# Editing an antibody Fv against an ArsR family transcriptional regulator

The target was an ArsR family transcriptional regulator from Euryarchaeota: MKKETIDLFFSTKTLQIFLKMDEEDYVANIRHKVGCMYSYTTAKMRAFEKLGLVTSERKGRVVWYKLTDRGRVLREKLKDLVEG

The starting Fv, with heavy (H:) and light (L:) chains each numbered sequentially, was: VH: QVQLQQPGAELVKPGASVKMSCKASGYTFTSYWMTWVKQRPGQGLEWIGDINPSNGETNYNEKFKSKATLTVDTSSSTAYMQLRSLTSEDSAVYYCARGSFSNSDYEEPSSYWGQGTSVTVSS VL: DIVLTQSPVSLAVSLGQRATISCRASESLSPAKSQLIYWYQQKPGQAPKLLIYRASSLASGIPARFSGSGSRTDFTLTIHPVEADDVATYYCQQNFGVPLTFGGGTKLEIK

All structures and outcomes described here came from computation, and no affinity was measured.

## Candidate 1

H:G99P and H:D105G in CDR-H3 were combined with L:N95G in CDR-L3. H:G99 had no steady contact, H:D105 hydrogen-bonded to the target's Y38 and V27 backbone, and L:N95 hydrogen-bonded to the target's R61.

Predicted binding was improved, and this candidate became the reference. The proline made no steady contact and both glycines only grazed the target, so contacts did not explain the gain. Proline restricts a backbone while glycine frees it, and the loops may have settled more comfortably.

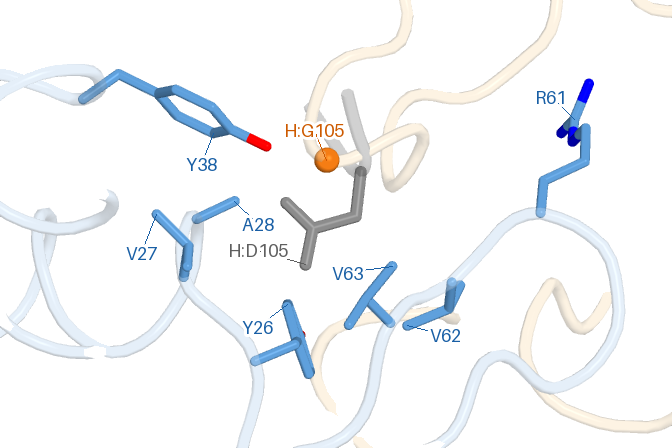
H:D105G near the target's V27, Y38 and R61, with the old side chain gray, the new one orange and target residues blue. Only one of the repeated predictions is pictured each time, with dashes for its possible hydrogen bonds; the text follows the consensus of the predictions, so the two can differ.

## Candidate 2

H:D50N in CDR-H2 was paired with H:Y106G in CDR-H3. Both old residues lay against R61, in a target loop: H:D50 formed a salt bridge and H:Y106 a hydrogen bond.

The pair was predicted to impair binding severely, and no reliable placement emerged. Removing a negative charge and an aromatic ring together probably left the arginine poorly supported.

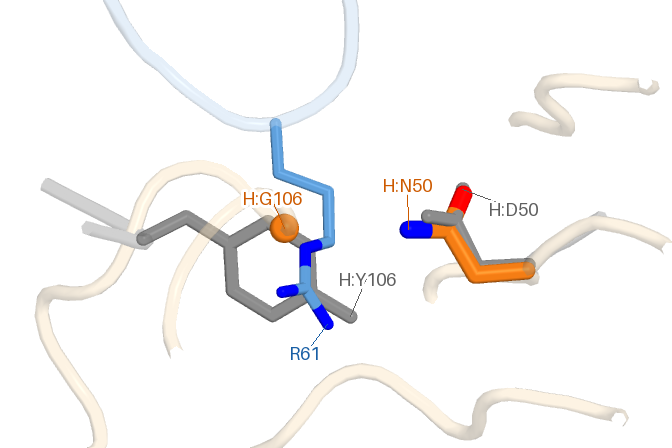
H:Y106G and H:D50N overlaid on the reference pose beside the target's R61.

## Candidate 3

H:D50N was next combined with H:E57K, also in CDR-H2. H:D50 bridged to R61, while H:E57 brushed the target's R58.

This candidate was expected to be a much weaker binder, and its position on the target was uncertain. Both edits removed negative charge near arginines, and the lysine may have added repulsion.

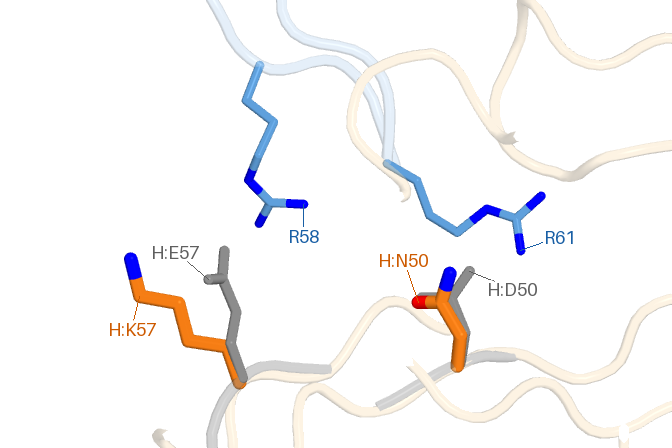
H:D50N and H:E57K overlaid on the reference pose near the target's R58 and R61.

## Candidate 4

H:Y106D came with L:R54I in CDR-L2. The tyrosine contacted R61, and L:R54 hydrogen-bonded to N29 and rested against H32 in a target helix.

Predicted binding was reduced. H:D106 formed a salt bridge with the target's R31 and met Y38, while H:F101 reached V62. However, L:I54 made no steady contact, and H:D50 lost its packing against R61. Isoleucine cannot supply arginine's side-chain hydrogen bond, which may have contributed.

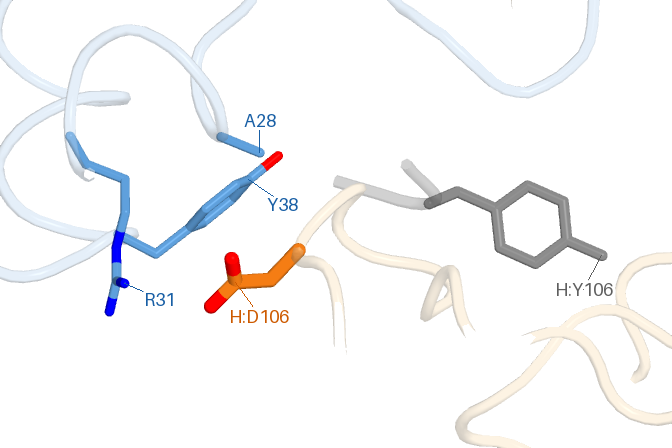
H:Y106D with the target's A28, R31 and Y38, the old binder overlaid on the new pose.

## Candidate 5

The edits were H:Y106W, L:A32D and L:R54N. H:Y106 met R61, and L:R54 met N29 and H32. In CDR-L1, L:A32 nestled against the target's D25, Y26 and W64, with a backbone hydrogen bond to Y26.

The result was a far poorer predicted binder with no dependable pose. An aspartate beside D25 could have been repelled, though the bulkier tryptophan or shorter asparagine might also have been responsible.

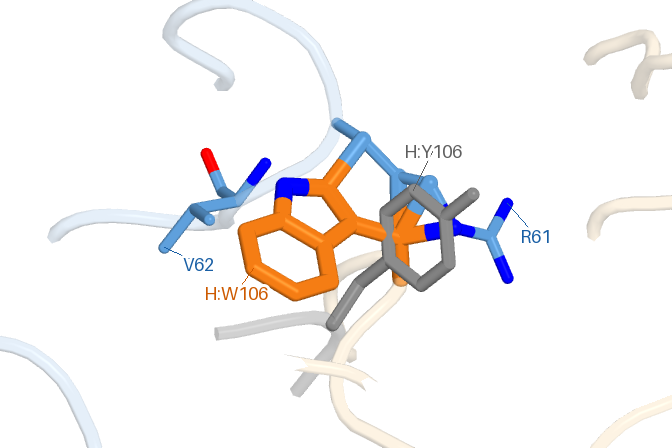
H:Y106W beside the target's R61 and V62.

## Candidate 6

H:Y106E replaced the tyrosine contacting R61, and L:G95N restored asparagine where glycine had skimmed V62.

These edits were predicted to be advantageous and were carried into a new reference. H:E106 lay against Y38, and L:N95 regained its hydrogen bond to R61. H:P99 now met R61 and H:F101 met Y26, although L:A32 lost its backbone bond to Y26. A rearranged CDR-H3 may have helped, but neither edit was tested alone.

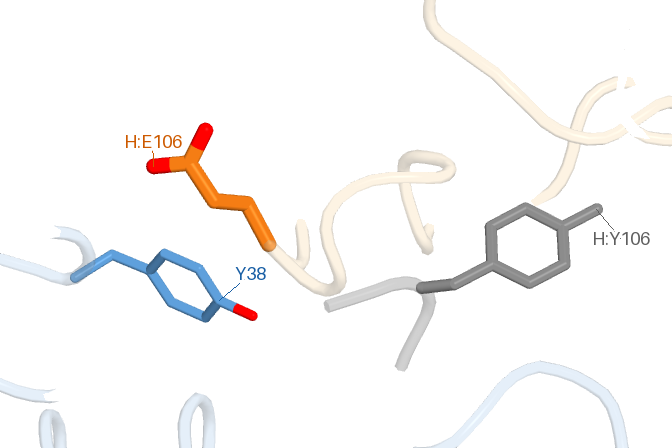
H:Y106E beside the target's Y38, the old binder overlaid on the new pose.

## Candidate 7

This candidate carried H:W33D, H:E57F and L:L36K. H:W33 in CDR-H1 leaned on R61, H:E57 lightly touched R58, and L:L36 in CDR-L1 sat against Y26 and W64.

Predicted binding fell sharply, and the complex could not be modelled with confidence. Two hydrophobic contact residues had become charged, plausibly costing the interface its close packing in both places.

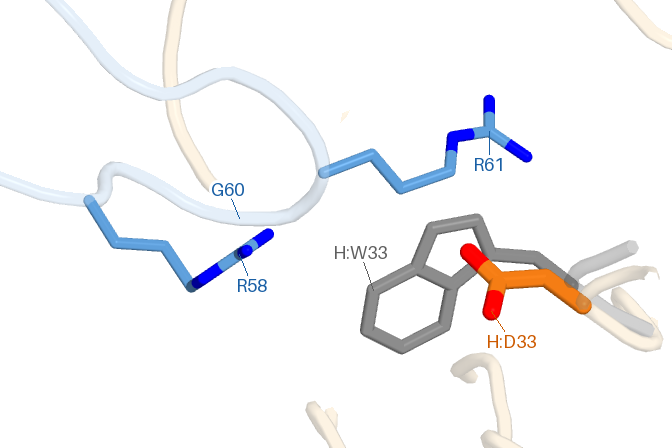
H:W33D overlaid on the reference pose near the target's R58, G60 and R61.

## Candidate 8

H:S104P and H:E106V were joined by L:L100R in CDR-L3. H:S104 made a backbone hydrogen bond to Y38, H:E106 rested on that tyrosine, and L:L100 grazed R61.

The combination was predicted to be highly damaging. H:P104 touched Y38 without the hydrogen bond, and H:V106 only brushed R61. L:A32 recovered its bond to Y26, but H:T35 lost a hydrogen bond to R61, and H:P99 and H:F101 lost their packing. L:R100 put positive charge close to R61, so repulsion was a likely contributor.

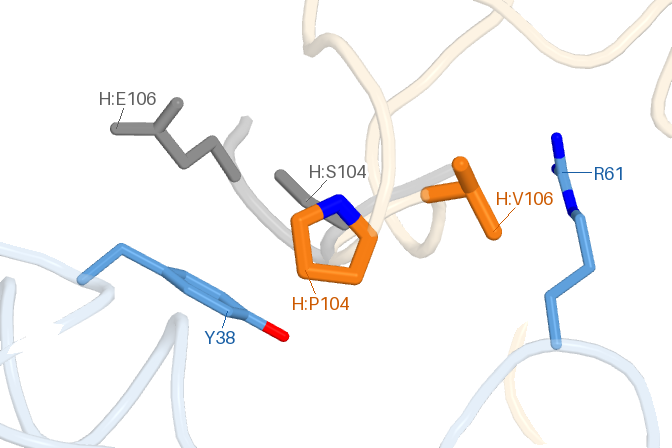
H:E106V and H:S104P with the target's Y38 and R61, the old binder overlaid on the new pose.

## Candidate 9

H:W33L, H:N59D and L:N95S were made together. H:W33 and L:N95 contacted R61, while H:N59 in CDR-H2 lay against the neighboring G60.

A much weaker binder was expected, and the Fv took a different pose. H:L33 met M37, H:D59 touched M37 and hydrogen-bonded to Y38 and S39, and L:S95 skimmed A28. The new bonds apparently did not compensate for these residues leaving the R61 loop.

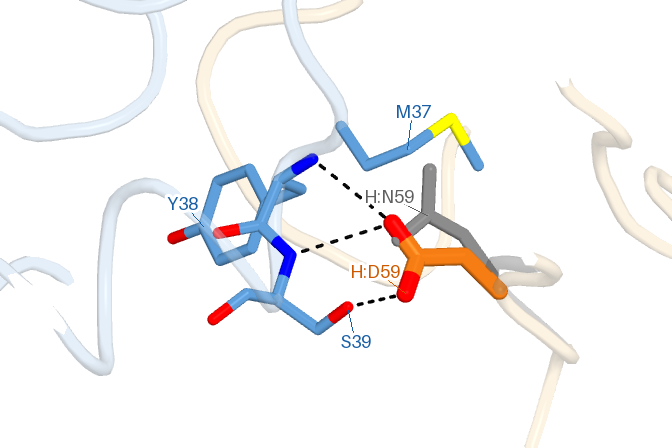
H:N59D with the target's M37, Y38 and S39, the old binder overlaid on the new pose.

## Candidate 10

H:S104L and L:N95M replaced two hydrogen-bonding residues, one bonded to Y38 through its backbone and the other to R61.

Predicted binding was essentially unchanged, and the reference was kept. H:L104 had no steady contact, while L:M95 lay against R61. Neither hydrogen bond seemed indispensable, perhaps partly because flexible methionine offered packing instead.

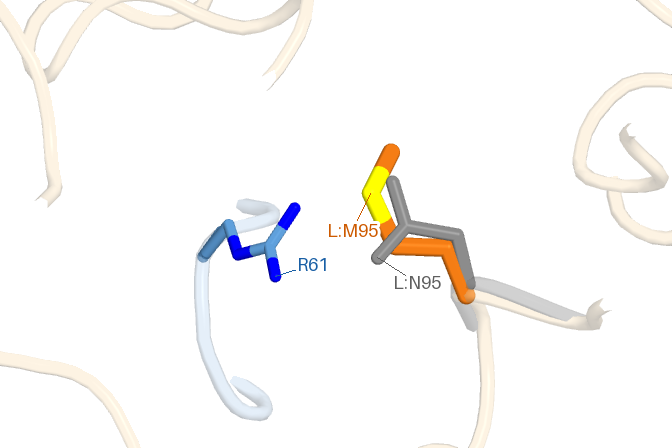
L:N95M beside the target's R61.

## Candidate 11

H:D50T, H:S104I and L:R54Y altered the residues that bridged to R61, bonded to Y38, and contacted N29 and H32, respectively.

Together they were predicted to impair binding greatly, leaving no trustworthy pose. Since a similar hydrophobic residue had been tolerated at H:104, the lost charges at H:50 and L:54 were likelier causes, although isoleucine's branching could also have mattered.

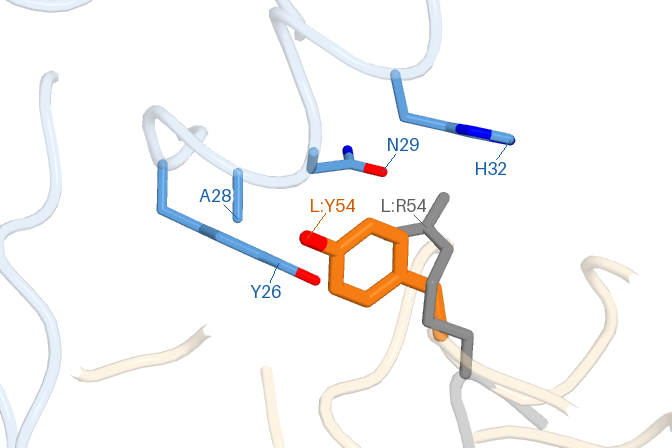
L:R54Y near the target's Y26, N29 and H32.

## Candidate 12

The edits were H:E106R, L:S57N and L:N95L. H:E106 sat against Y38, L:S57 in CDR-L2 had no steady contact, and L:N95 hydrogen-bonded to R61.

This was a far poorer predicted binder, and its placement was unresolved. Reversing a charge near an arginine-rich surface may have been costly, as may putting a branched leucine next to R61.

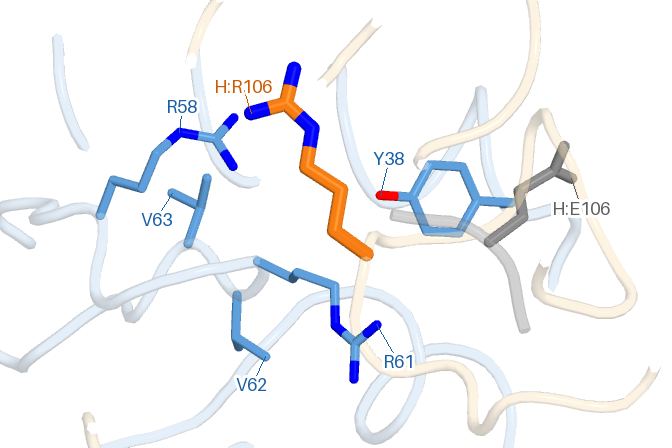
H:E106R overlaid on the reference pose near the target's Y38, R58 and R61.

## Candidate 13

H:G105W accompanied L:N95T and L:F96L. H:G105 lightly touched A28 and Y38, L:N95 bonded to R61, and L:F96 in CDR-L3 brushed W64.

Predicted binding was greatly reduced, with no convincing arrangement of the complex. Tryptophan may not have fitted where glycine allowed a close approach, but the light-chain edits could have shared the blame.

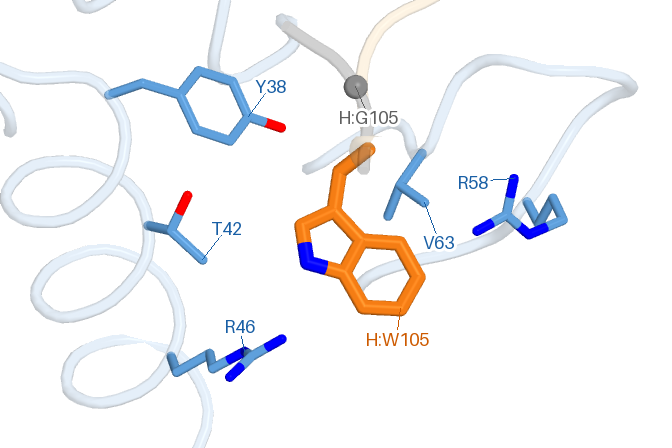
H:G105W overlaid on the reference pose near the target's Y38, T42 and V63.

## Candidate 14

H:S100T in CDR-H3 and L:S34A in CDR-L1 changed serines without steady contacts, while L:N95G removed a side chain that hydrogen-bonded to R61.

The candidate was expected to be a stronger binder and became the reference. H:T100 and L:A34 still made no steady contact, L:G95 grazed V62, and H:F101 gained packing against V62. That hydrophobic contact may have helped. Because gains had accompanied swaps in both directions at L:95, its best residue probably depended on the surroundings.

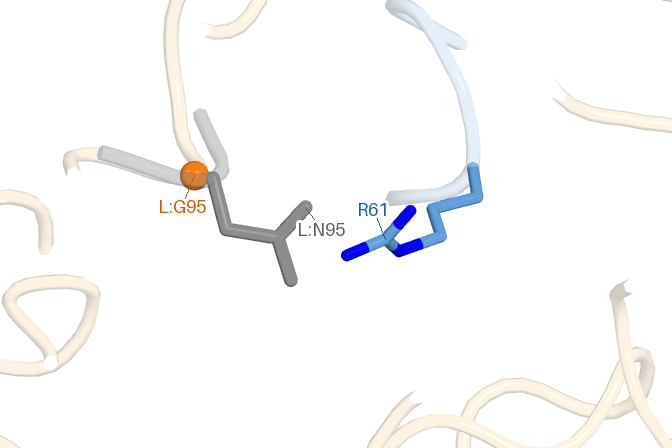
L:N95G beside the target's R61.

## Candidate 15

L:A32V and L:G95L enlarged two small residues. L:A32 fitted against D22, D25 and W64, with backbone hydrogen bonds to D22 and Y26, while L:G95 skimmed V62.

The edits were predicted to be very damaging. L:V32 kept packing but lost both hydrogen bonds. L:L95 touched R61 and bonded to it backbone to backbone, H:F101 reached R61, and L:L100 reached G60. Meanwhile, H:W33 and H:N59 lost their packing against that loop, suggesting that the extra bulk had shifted the fit.

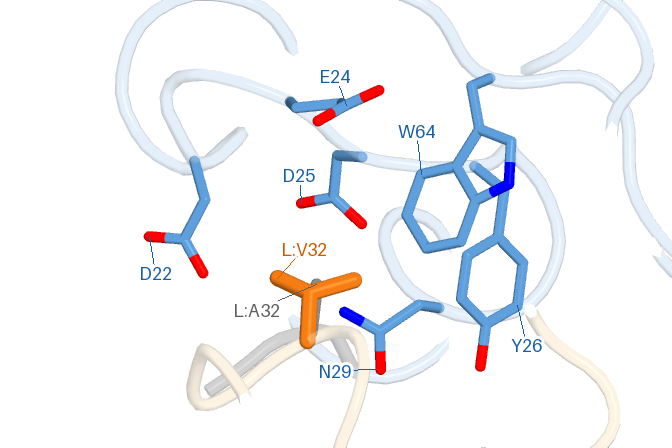
L:A32V among the target's D22, D25, Y26 and W64.

## Candidate 16

H:D50E lengthened the acid that bridged to R61, and L:Q35P replaced a CDR-L1 residue in light contact with Y26 and N29.

Predicted binding dropped steeply. H:E50 kept the salt bridge and L:P35 made a backbone hydrogen bond to Y26, with other new contacts at E23, Y26 and Y38. However, H:T35 lost its bond to R61, and L:A32 lost its bond to D22 and packing against D25. The longer acid may have displaced R61, or proline may have distorted CDR-L1.

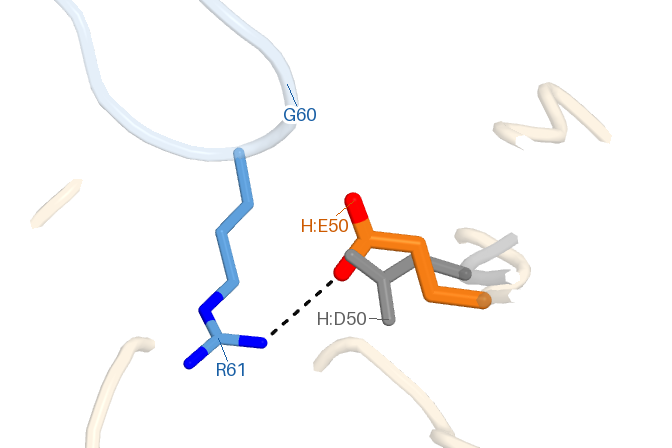
H:D50E beside the target's G60 and R61.

## The best design and what the target wants

Candidate 14 was the best overall, a far better predicted binder than the start, with a confidently modelled interface. It carried H:G99P, H:S100T, H:D105G, H:Y106E, L:S34A and L:N95G.

Its sequence was: VH: QVQLQQPGAELVKPGASVKMSCKASGYTFTSYWMTWVKQRPGQGLEWIGDINPSNGETNYNEKFKSKATLTVDTSSSTAYMQLRSLTSEDSAVYYCARPTFSNSGEEEPSSYWGQGTSVTVSS VL: DIVLTQSPVSLAVSLGQRATISCRASESLSPAKAQLIYWYQQKPGQAPKLLIYRASSLASGIPARFSGSGSRTDFTLTIHPVEADDVATYYCQQGFGVPLTFGGGTKLEIK

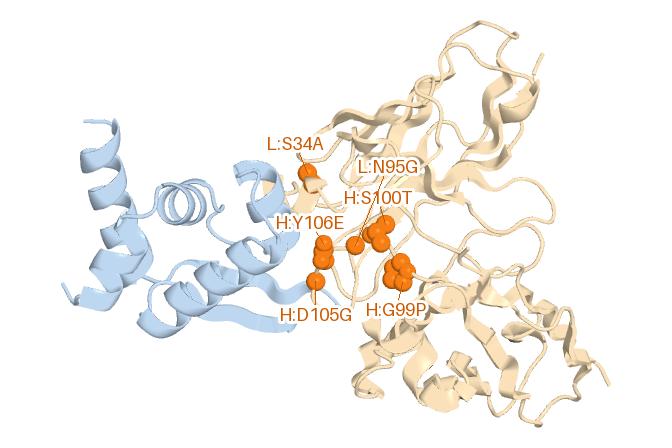
The final complex, with the target pale blue, the binder pale orange and side chains that differ from the start as orange spheres.

The predictions favored surrounding the target's R61 with a short acid at H:50, an aromatic ring at H:33, a hydrogen-bonding threonine at H:35 and proline at H:99. Nearby, H:E57 formed a salt bridge with R58, and H:N59 bonded to R58 and touched G60.

Against Y26 and W64, the predictions favored a small L:A32, whose backbone could bond to D22 and Y26, with packing from hydrophobic L:L36 and from L:K33. H:F101 covered Y26 and V62, and the long, polar L:R54 reached N29 and H32. At Y38, the favored CDR-H3 offered backbone hydrogen bonds from H:S104 and H:G105, with glutamate packing at H:106. L:95 accommodated glycine, asparagine or methionine, depending on context.

Every candidate that replaced H:D50, H:W33, L:A32 or L:R54 was a poorer predicted binder, though each carried other edits too. With that caveat, the predictions favored keeping those residues and avoiding added positive charge near R58 and R61, charge at L:36, and bulk at L:32 or H:105.